# Refining a minibinder against an imm11 family protein

A lone tryptophan shares a patch of strands and loops with aliphatic, phenylalanine, polar and charged side chains. This is the binding site on our target, an imm11 family protein from Lachnospiraceae, and a 72-residue minibinder lays two helices across it. Nothing here has been made or tested, so all structures and binding effects are predictions.

Target: MYFIMEEDKRIQNRIRFKDIESNVAYEFEDNELSQIQDISVLFMKGNCDSVYPDVIETPVFMVSDRLKVLLEPYDSDVFYRRVALNQVEEQKQKMYWLLLTEKIECLDEKTEYYPNGWNKRIVLNRKRIGTRRIFKVKGIMTPKILVHVDVAESIMRRDFDGISFHPVELCQEEW

Starting binder: SFLERLEKVAENMLKAAKQVAKEFQKLIKKNGGKPDEKIPNQIRNAAVLVFSLVIDSFDDVAREERRERRRR

Backbone model:
């Protein structure tokens, strides 16, 4: 069983990025390790009560340092690139990581799209996923991070904040 | 290459240090051209952060290069 791991959209007063360029998001989506900077330093705006969720989805998908430490042993084919988030007025520095992994061709034929190309119904082929526990799906409009139930349960047993899990439909057509 | 990655880290950190300086200048202007009592400490902490980020990023590069060699 697999879940889409996303930022919790219900967060109030979520920290915001200051003056982020659109090309930053473009560079991070390509997922080619050699083309992604080893360290990015970004600047934030907010107040002393602004919330830093453990999953940030926009403008670029990244995970908190605490979450990265938990995720790292689950899959050796997942790579991370450091992002330092700076909220200068509040003297807050937070370490985050871009989560970089191969986009897997694991969409089943039952996957449905809207006419504009957005995902209507995502169905994954279990056999094509293999033994992966953290991966991205090739062929969807918005990149999603998928996690195995073992990873999701490990996160939920701890007091991580600002993360949503949505179960994804599987097709187990075999033989 | 390993050397190209280290050079890129240095370039990114120089760029970040310049941006940090600009953010402190904005804070001083916002405070009537005078640094408030917290700014000297904030400058020190930013400098410590920059150096620690360089060290950590070099360690990240070295660790990943070792990991890639083992996978081959």

Each mutant changes the best design so far and is compared with it. In every contact described, the binder residue comes first and its target partners follow.

## 1. R5E + E64R + R67V

Binder Arg5 forms a salt bridge with the target's Asp38, Glu64 pairs with Arg81 and packs on Phe79, and Arg67 grazes the region around Phe79. The predicted verdict is a large loss. No reliable pose emerges. Reversing two paired charges may be responsible, but no change is tested alone.

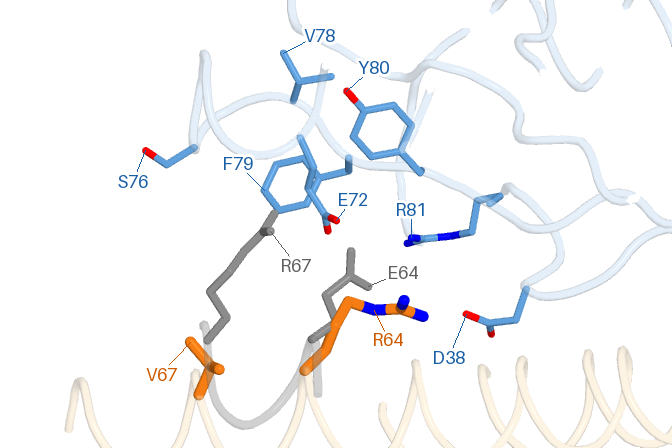
E64R and R67V overlaid on the earlier pose near Asp38, Phe79 and Arg81, with old side chains gray, new ones orange and target residues blue. Throughout, dashed lines are the polar contacts of just the one model drawn; the text goes by what most predictions agree on, which may be fewer bonds.

## 2. L27Y

Leu27, on the first helix, rests against the target's loop residue Glu89. Tyrosine here produces looser predicted binding. The pose becomes uncertain, perhaps because a rigid ring fits this edge less easily than leucine.

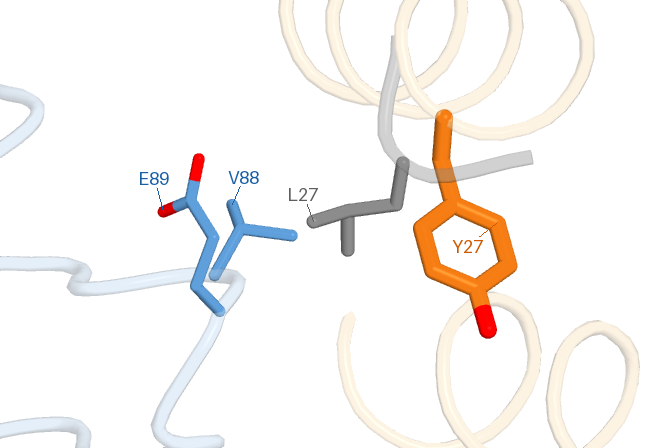
L27Y beside target Val88 and Glu89.

## 3. N12W

Asn12, also on the first helix, hydrogen-bonds to the target's Gln37 and the backbone of Ile39. The change is predicted to be highly unfavorable. The binder has no dependable placement, and a bulky indole probably cannot replace a small amide so close to the target backbone.

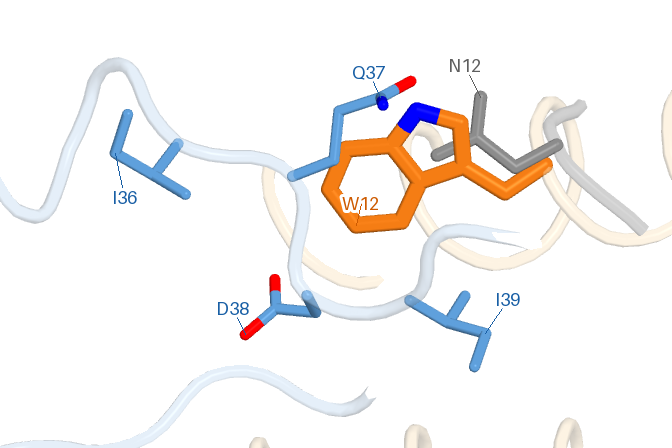
N12W overlaid on the earlier pose at target Gln37, Asp38 and Ile39.

## 4. L49F

Leu49, on the second helix, packs against the target's Gln93. In silico, affinity improves greatly, and L49F is carried forward. Phe49 reaches Ala84, Lys94 and Met95 as well as Gln93. Its broad ring likely covers strand surface that leucine leaves exposed.

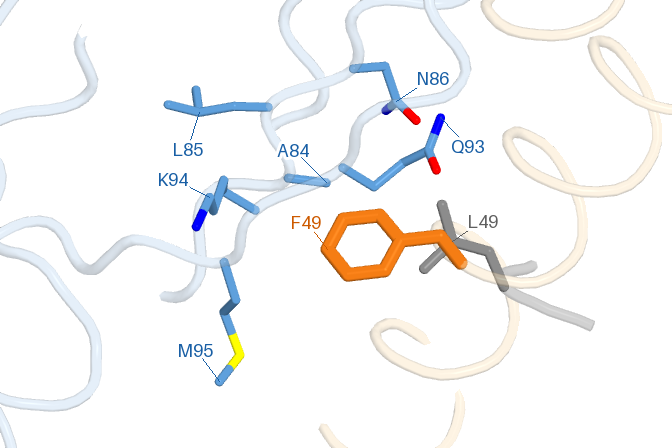
L49F among target Ala84, Gln93, Lys94 and Met95.

## 5. E23S

Glu23 makes a salt bridge with the target's Lys18 and packs on Phe43, though it lies near the like-charged Glu89. The computed verdict is a heavy loss. The pose is unresolved. Serine, short and uncharged, presumably supplies neither the bridge nor the packing.

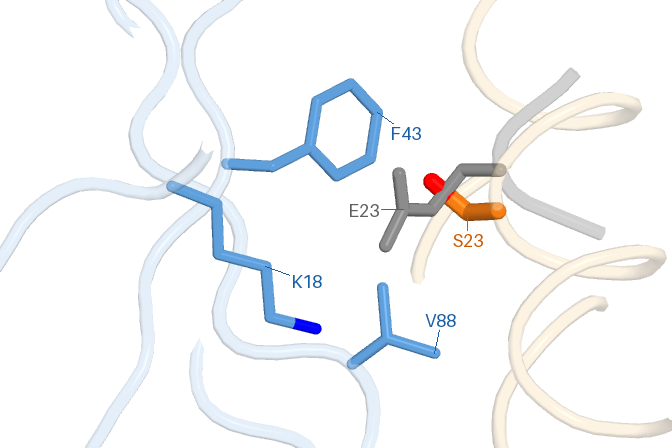
E23S near target Lys18, Phe43 and Val88.

## 6. V50G + D56I + R72L

Val50 packs on the target's Val41, Asp56 brushes Arg82, and Arg72 has no steady partner. Together these changes produce much looser modelled binding. Ile56 packs on Arg82, but Gly50 and Leu72 make no lasting contact. Glycine may cost both packing and helix stability, though its share is unknown.

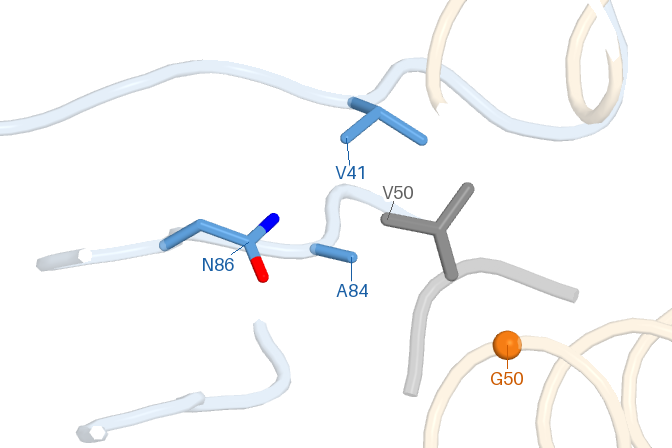
V50G near target Val41, Ala84 and Asn86.

## 7. F49R + R72H

Phe49 covers the target's Ala84, Gln93, Lys94 and Met95, while Arg72 sits free in the binder's tail. The pair is predicted to be very unfavorable. No trustworthy pose results. The likelier culprit is arginine, which puts a charge where a nonpolar ring lay.

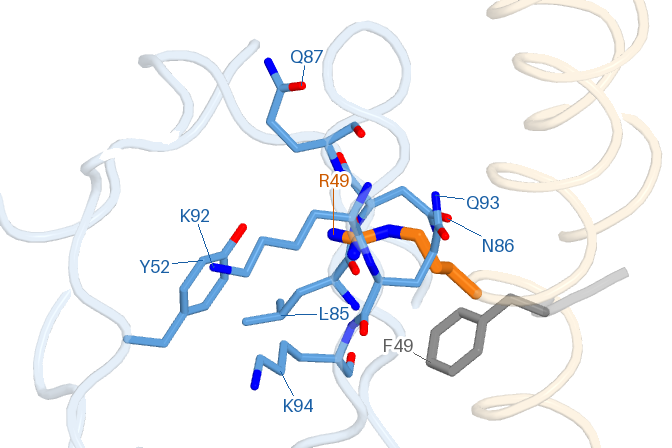
F49R overlaid on the earlier pose near target Asn86, Gln93 and Lys94.

## 8. R5H + A46H + L53R

Arg5 pairs with the target's Asp38, Ala46 just reaches Asn86, Val88 and Gln93, and Leu53 packs on Ile39, Ala84 and Met95. Computed affinity declines steeply. With the pose in doubt, crowding at 46 and a charge on the hydrophobic patch under 53 are both plausible causes.

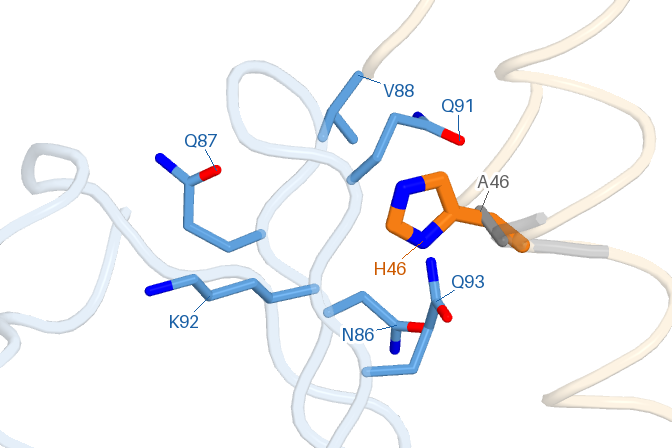
A46H near target Asn86, Val88 and Gln93.

## 9. D56V + R63I

Asp56 lightly touches the target's Arg82, and Arg63 bridges to Glu72 while lying near Lys68. The prediction is a large loss. Val56 packs on Arg82, but Ile63 loses touch with the target. The missing bridge may matter, as may placing two beta-branched residues in a helix.

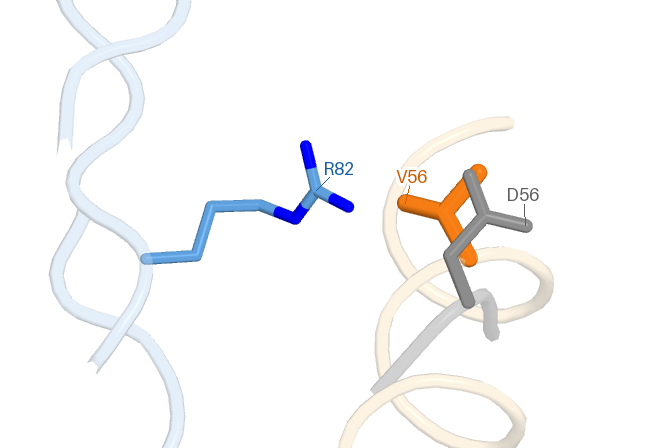
D56V beside target Arg82.

## 10. N12L

Asn12 now packs on the target's Gln37 and Ile39 and hydrogen-bonds to the backbone of Asp38 and Ile39. Leucine gives weaker predicted binding. Leu12 only packs on Asp38. Along with the tryptophan result, this suggests that the position needs a compact polar group.

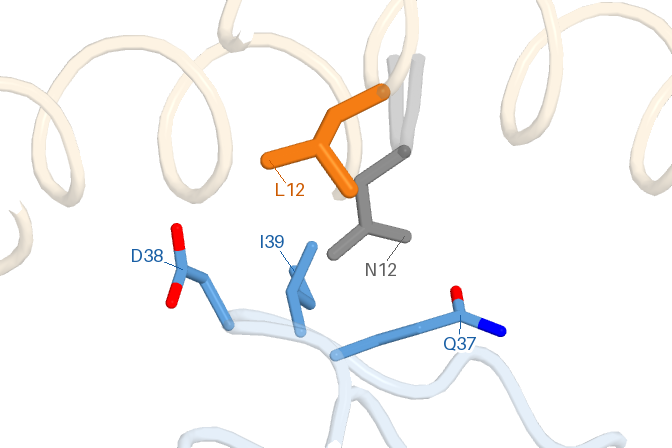
N12L against target Gln37, Asp38 and Ile39.

## 11. Q42E + F49Y

Gln42 packs on the target's Val88, Glu89 and Gln91 and hydrogen-bonds to the Glu89 backbone. Phe49 lies on the strands around Met95. The combination is unfavorable in the model. Glu42 loses the hydrogen bond and brings an acid near Glu89, while Tyr49 trades packing on Met95 for a bond to its backbone. Either could be the cost.

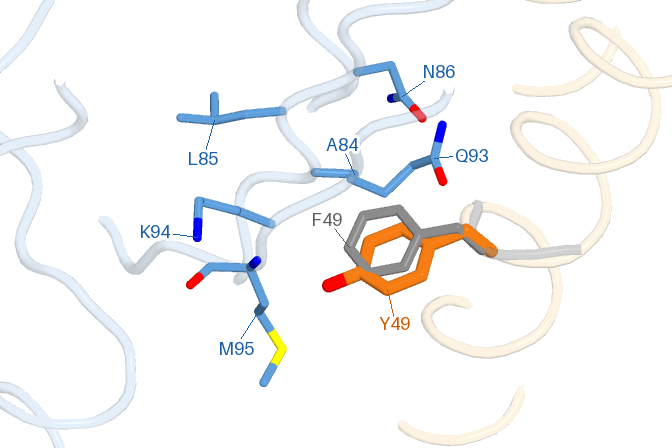
F49Y among target Ala84, Gln93, Lys94 and Met95.

## 12. N45D + V54A + S57A

Asn45 hydrogen-bonds to the target's Gln91, Val54 packs on Ile39, and Ser57 skims Asp38, Ile39 and Arg82. In silico, affinity improves, and all three changes are kept. Asp45 retains the Gln91 bond, Ala57 packs on Ile39 as Ala54 eases away, and Leu53 gains Arg82, although Arg5 loses its bridge. Helix-friendly alanines may seat the helix better, but the credit cannot be divided.

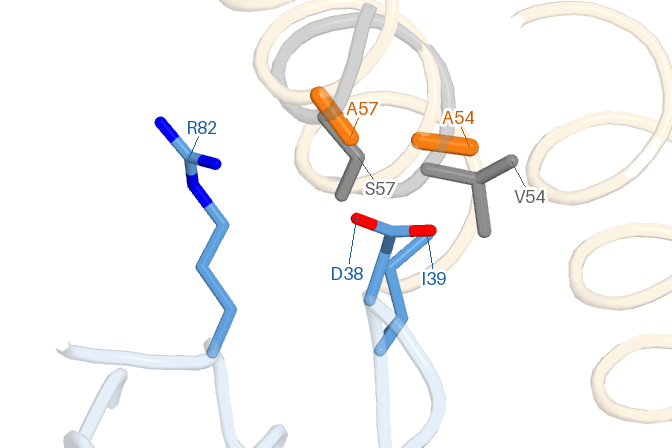
S57A and V54A near target Asp38, Ile39 and Arg82.

## 13. N12D

Asn12 still bonds to the target backbone at Asp38 and Ile39. The predicted verdict is roughly neutral, so asparagine stays. Asp12 keeps the Asp38 backbone bond but gives up Ile39. It also sits near the charge of Asp38, which a new salt bridge from binder Lys8 may offset.

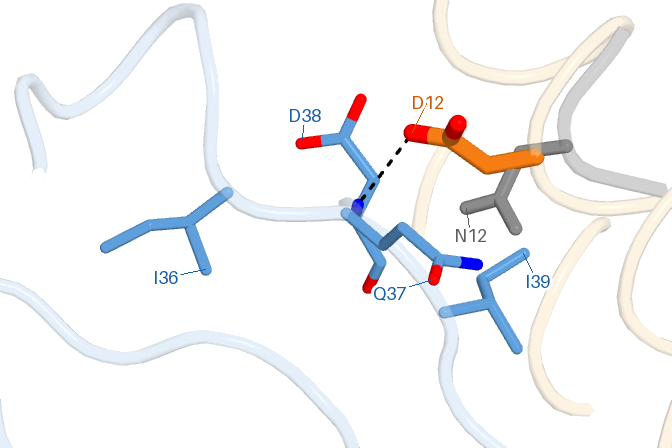
N12D beside target Gln37, Asp38 and Ile39.

## 14. V20A + K30E + F49Y

Val20 grazes the target's Phe43, Lys30 grazes Glu89, and Phe49 packs from Ala84 across to Met95. This mutant is predicted to bind far more loosely. Its placement is unreliable. Glu30 may repel Glu89, and although both Tyr49 mutants fare worse, neither isolates the added hydroxyl.

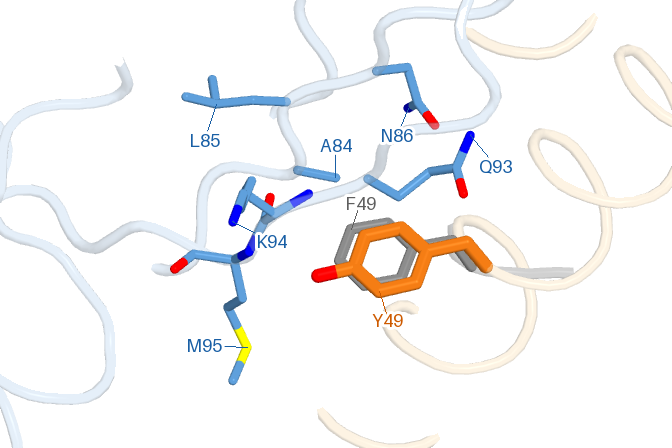
F49Y near target Ala84, Gln93 and Met95.

## 15. K8E + Q42Y + A54R

Lys8 only just meets the target's Ser34, Gln42 holds the loop around Glu89, and Ala54 sits lightly over Ile39. The set is strongly unfavorable for predicted binding. No convincing pose appears. Tyr42 may crowd the loop, and Arg54 may be too large and polar for its spot.

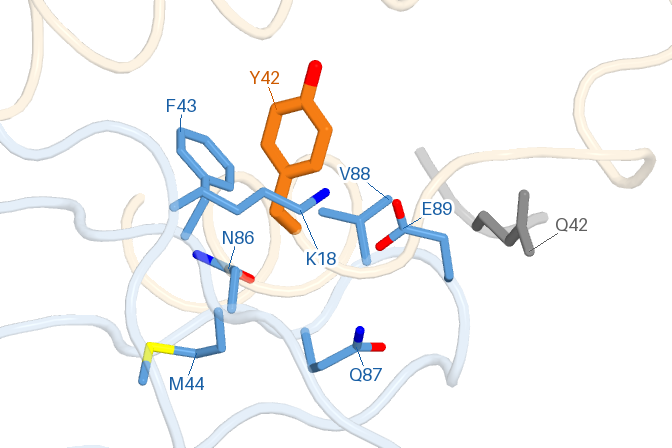
Q42Y overlaid on the earlier pose near target Phe43, Val88 and Glu89.

## 16. K8W + V9N + V50I

Lys8 brushes the target's Ser34, Val9 packs on Asp38, and Val50 on Val41. Modelled affinity declines. Yet Trp8 packs on Gln35, Ile36 and Gln37, Asn9 hydrogen-bonds to Asp38, and Ile50 adds Asn86. Meanwhile Asn12 loses its backbone bonds, so the added contacts may displace more useful ones.

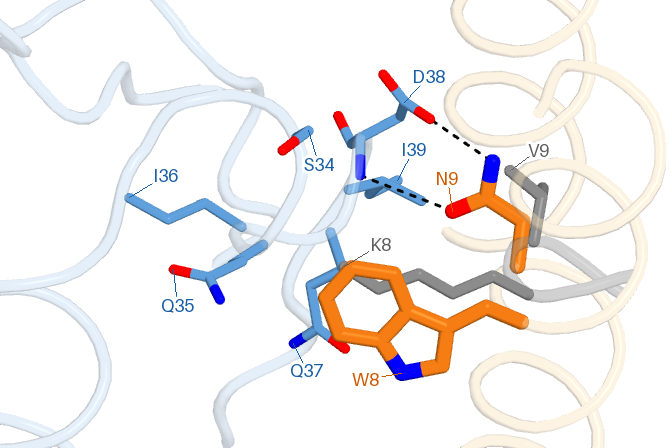
K8W and V9N near target Gln35, Ile36, Gln37 and Asp38, with the old binder overlaid on the new pose.

## 17. M13L + D56P

Met13 has no steady target contact, and Asp56 barely reaches the target's Arg82. The computed verdict is a gain, and both changes are kept. Leu13 grazes Ile39 and Val41, and Pro56 grazes Arg82. The pose shifts, moving Val9 onto Ile39 and restoring the bridge from Arg5 to Asp38, while Asn12 releases the Asp38 backbone. Proline usually strains a helix, and these light contacts do not explain the gain.

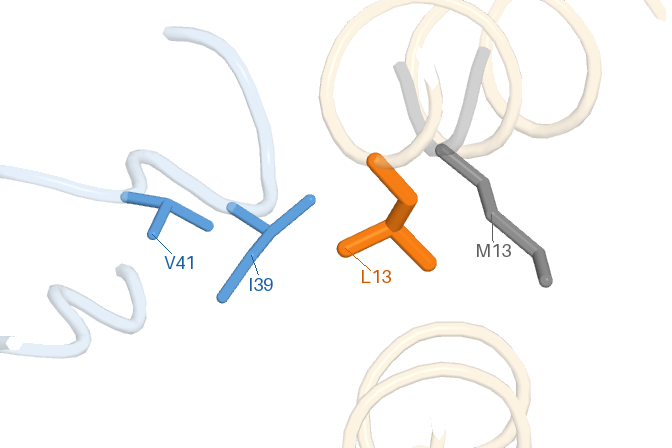
M13L near target Ile39 and Val41.

## 18. A16V + N41K + Q42G

Binder Ala16 packs on the target's Val41, binder Asn41 skims Gln91, and Gln42 grips the Glu89 loop. The changes produce much weaker predicted binding. The binder adopts a different pose, in which none of the new residues holds a contact. Extra bulk at 16 or the lost grip at 42 could be the cause.

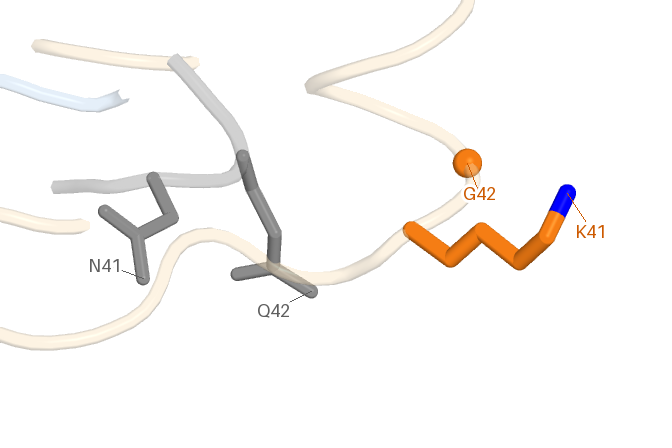
Q42G and N41K, with the old binder overlaid on the new pose and no target residue close enough to draw.

## What this target wants

The best design is mutant 17, carrying M13L + N45D + L49F + V54A + D56P + S57A. It is predicted to bind far better than the start, with a confidently modelled interface.

Final binder: SFLERLEKVAENLLKAAKQVAKEFQKLIKKNGGKPDEKIPNQIRDAAVFVFSLAIPAFDDVAREERRERRRR

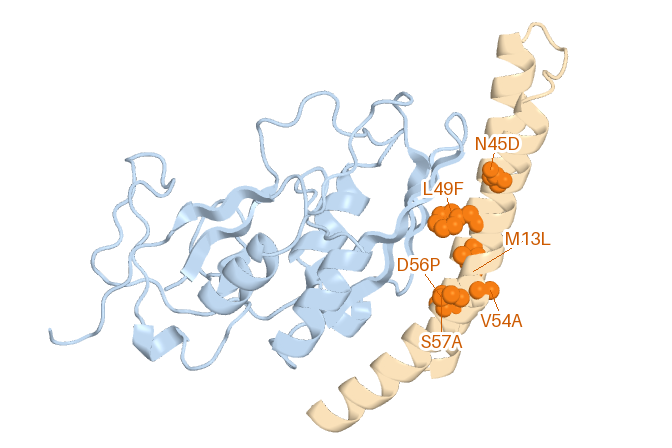
The final complex, with the target pale blue, the binder pale orange and the changed side chains as orange spheres.

The predictions favor a nonpolar center, with binder Phe49 and Leu53 over the target's Ala84 and Met95. Phenylalanine at 49 is the only gain traced to a single change. Small residues at binder positions 16, 46, 54 and 57 appear to suit the close approach to the target, though that evidence comes from combined changes.

Around this center, the predictions favor a compact hydrogen-bonding residue at 12 for the target backbone near Ile39, glutamate at 23 for Lys18, and leucine over tyrosine at 27. Gln42 holds the Glu89 loop, Asp45 bonds to Gln91, and Arg5 and Asp60 pair with Asp38 and Arg82, with Asp60 also resting on Trp97.

They argue against bulky or greasy residues at 12 and, less directly, against arginine in the center, glycine in the contacting helices and reversed salt-bridge charges. Extra contacts are no guarantee of better predicted binding when they come at the expense of existing ones.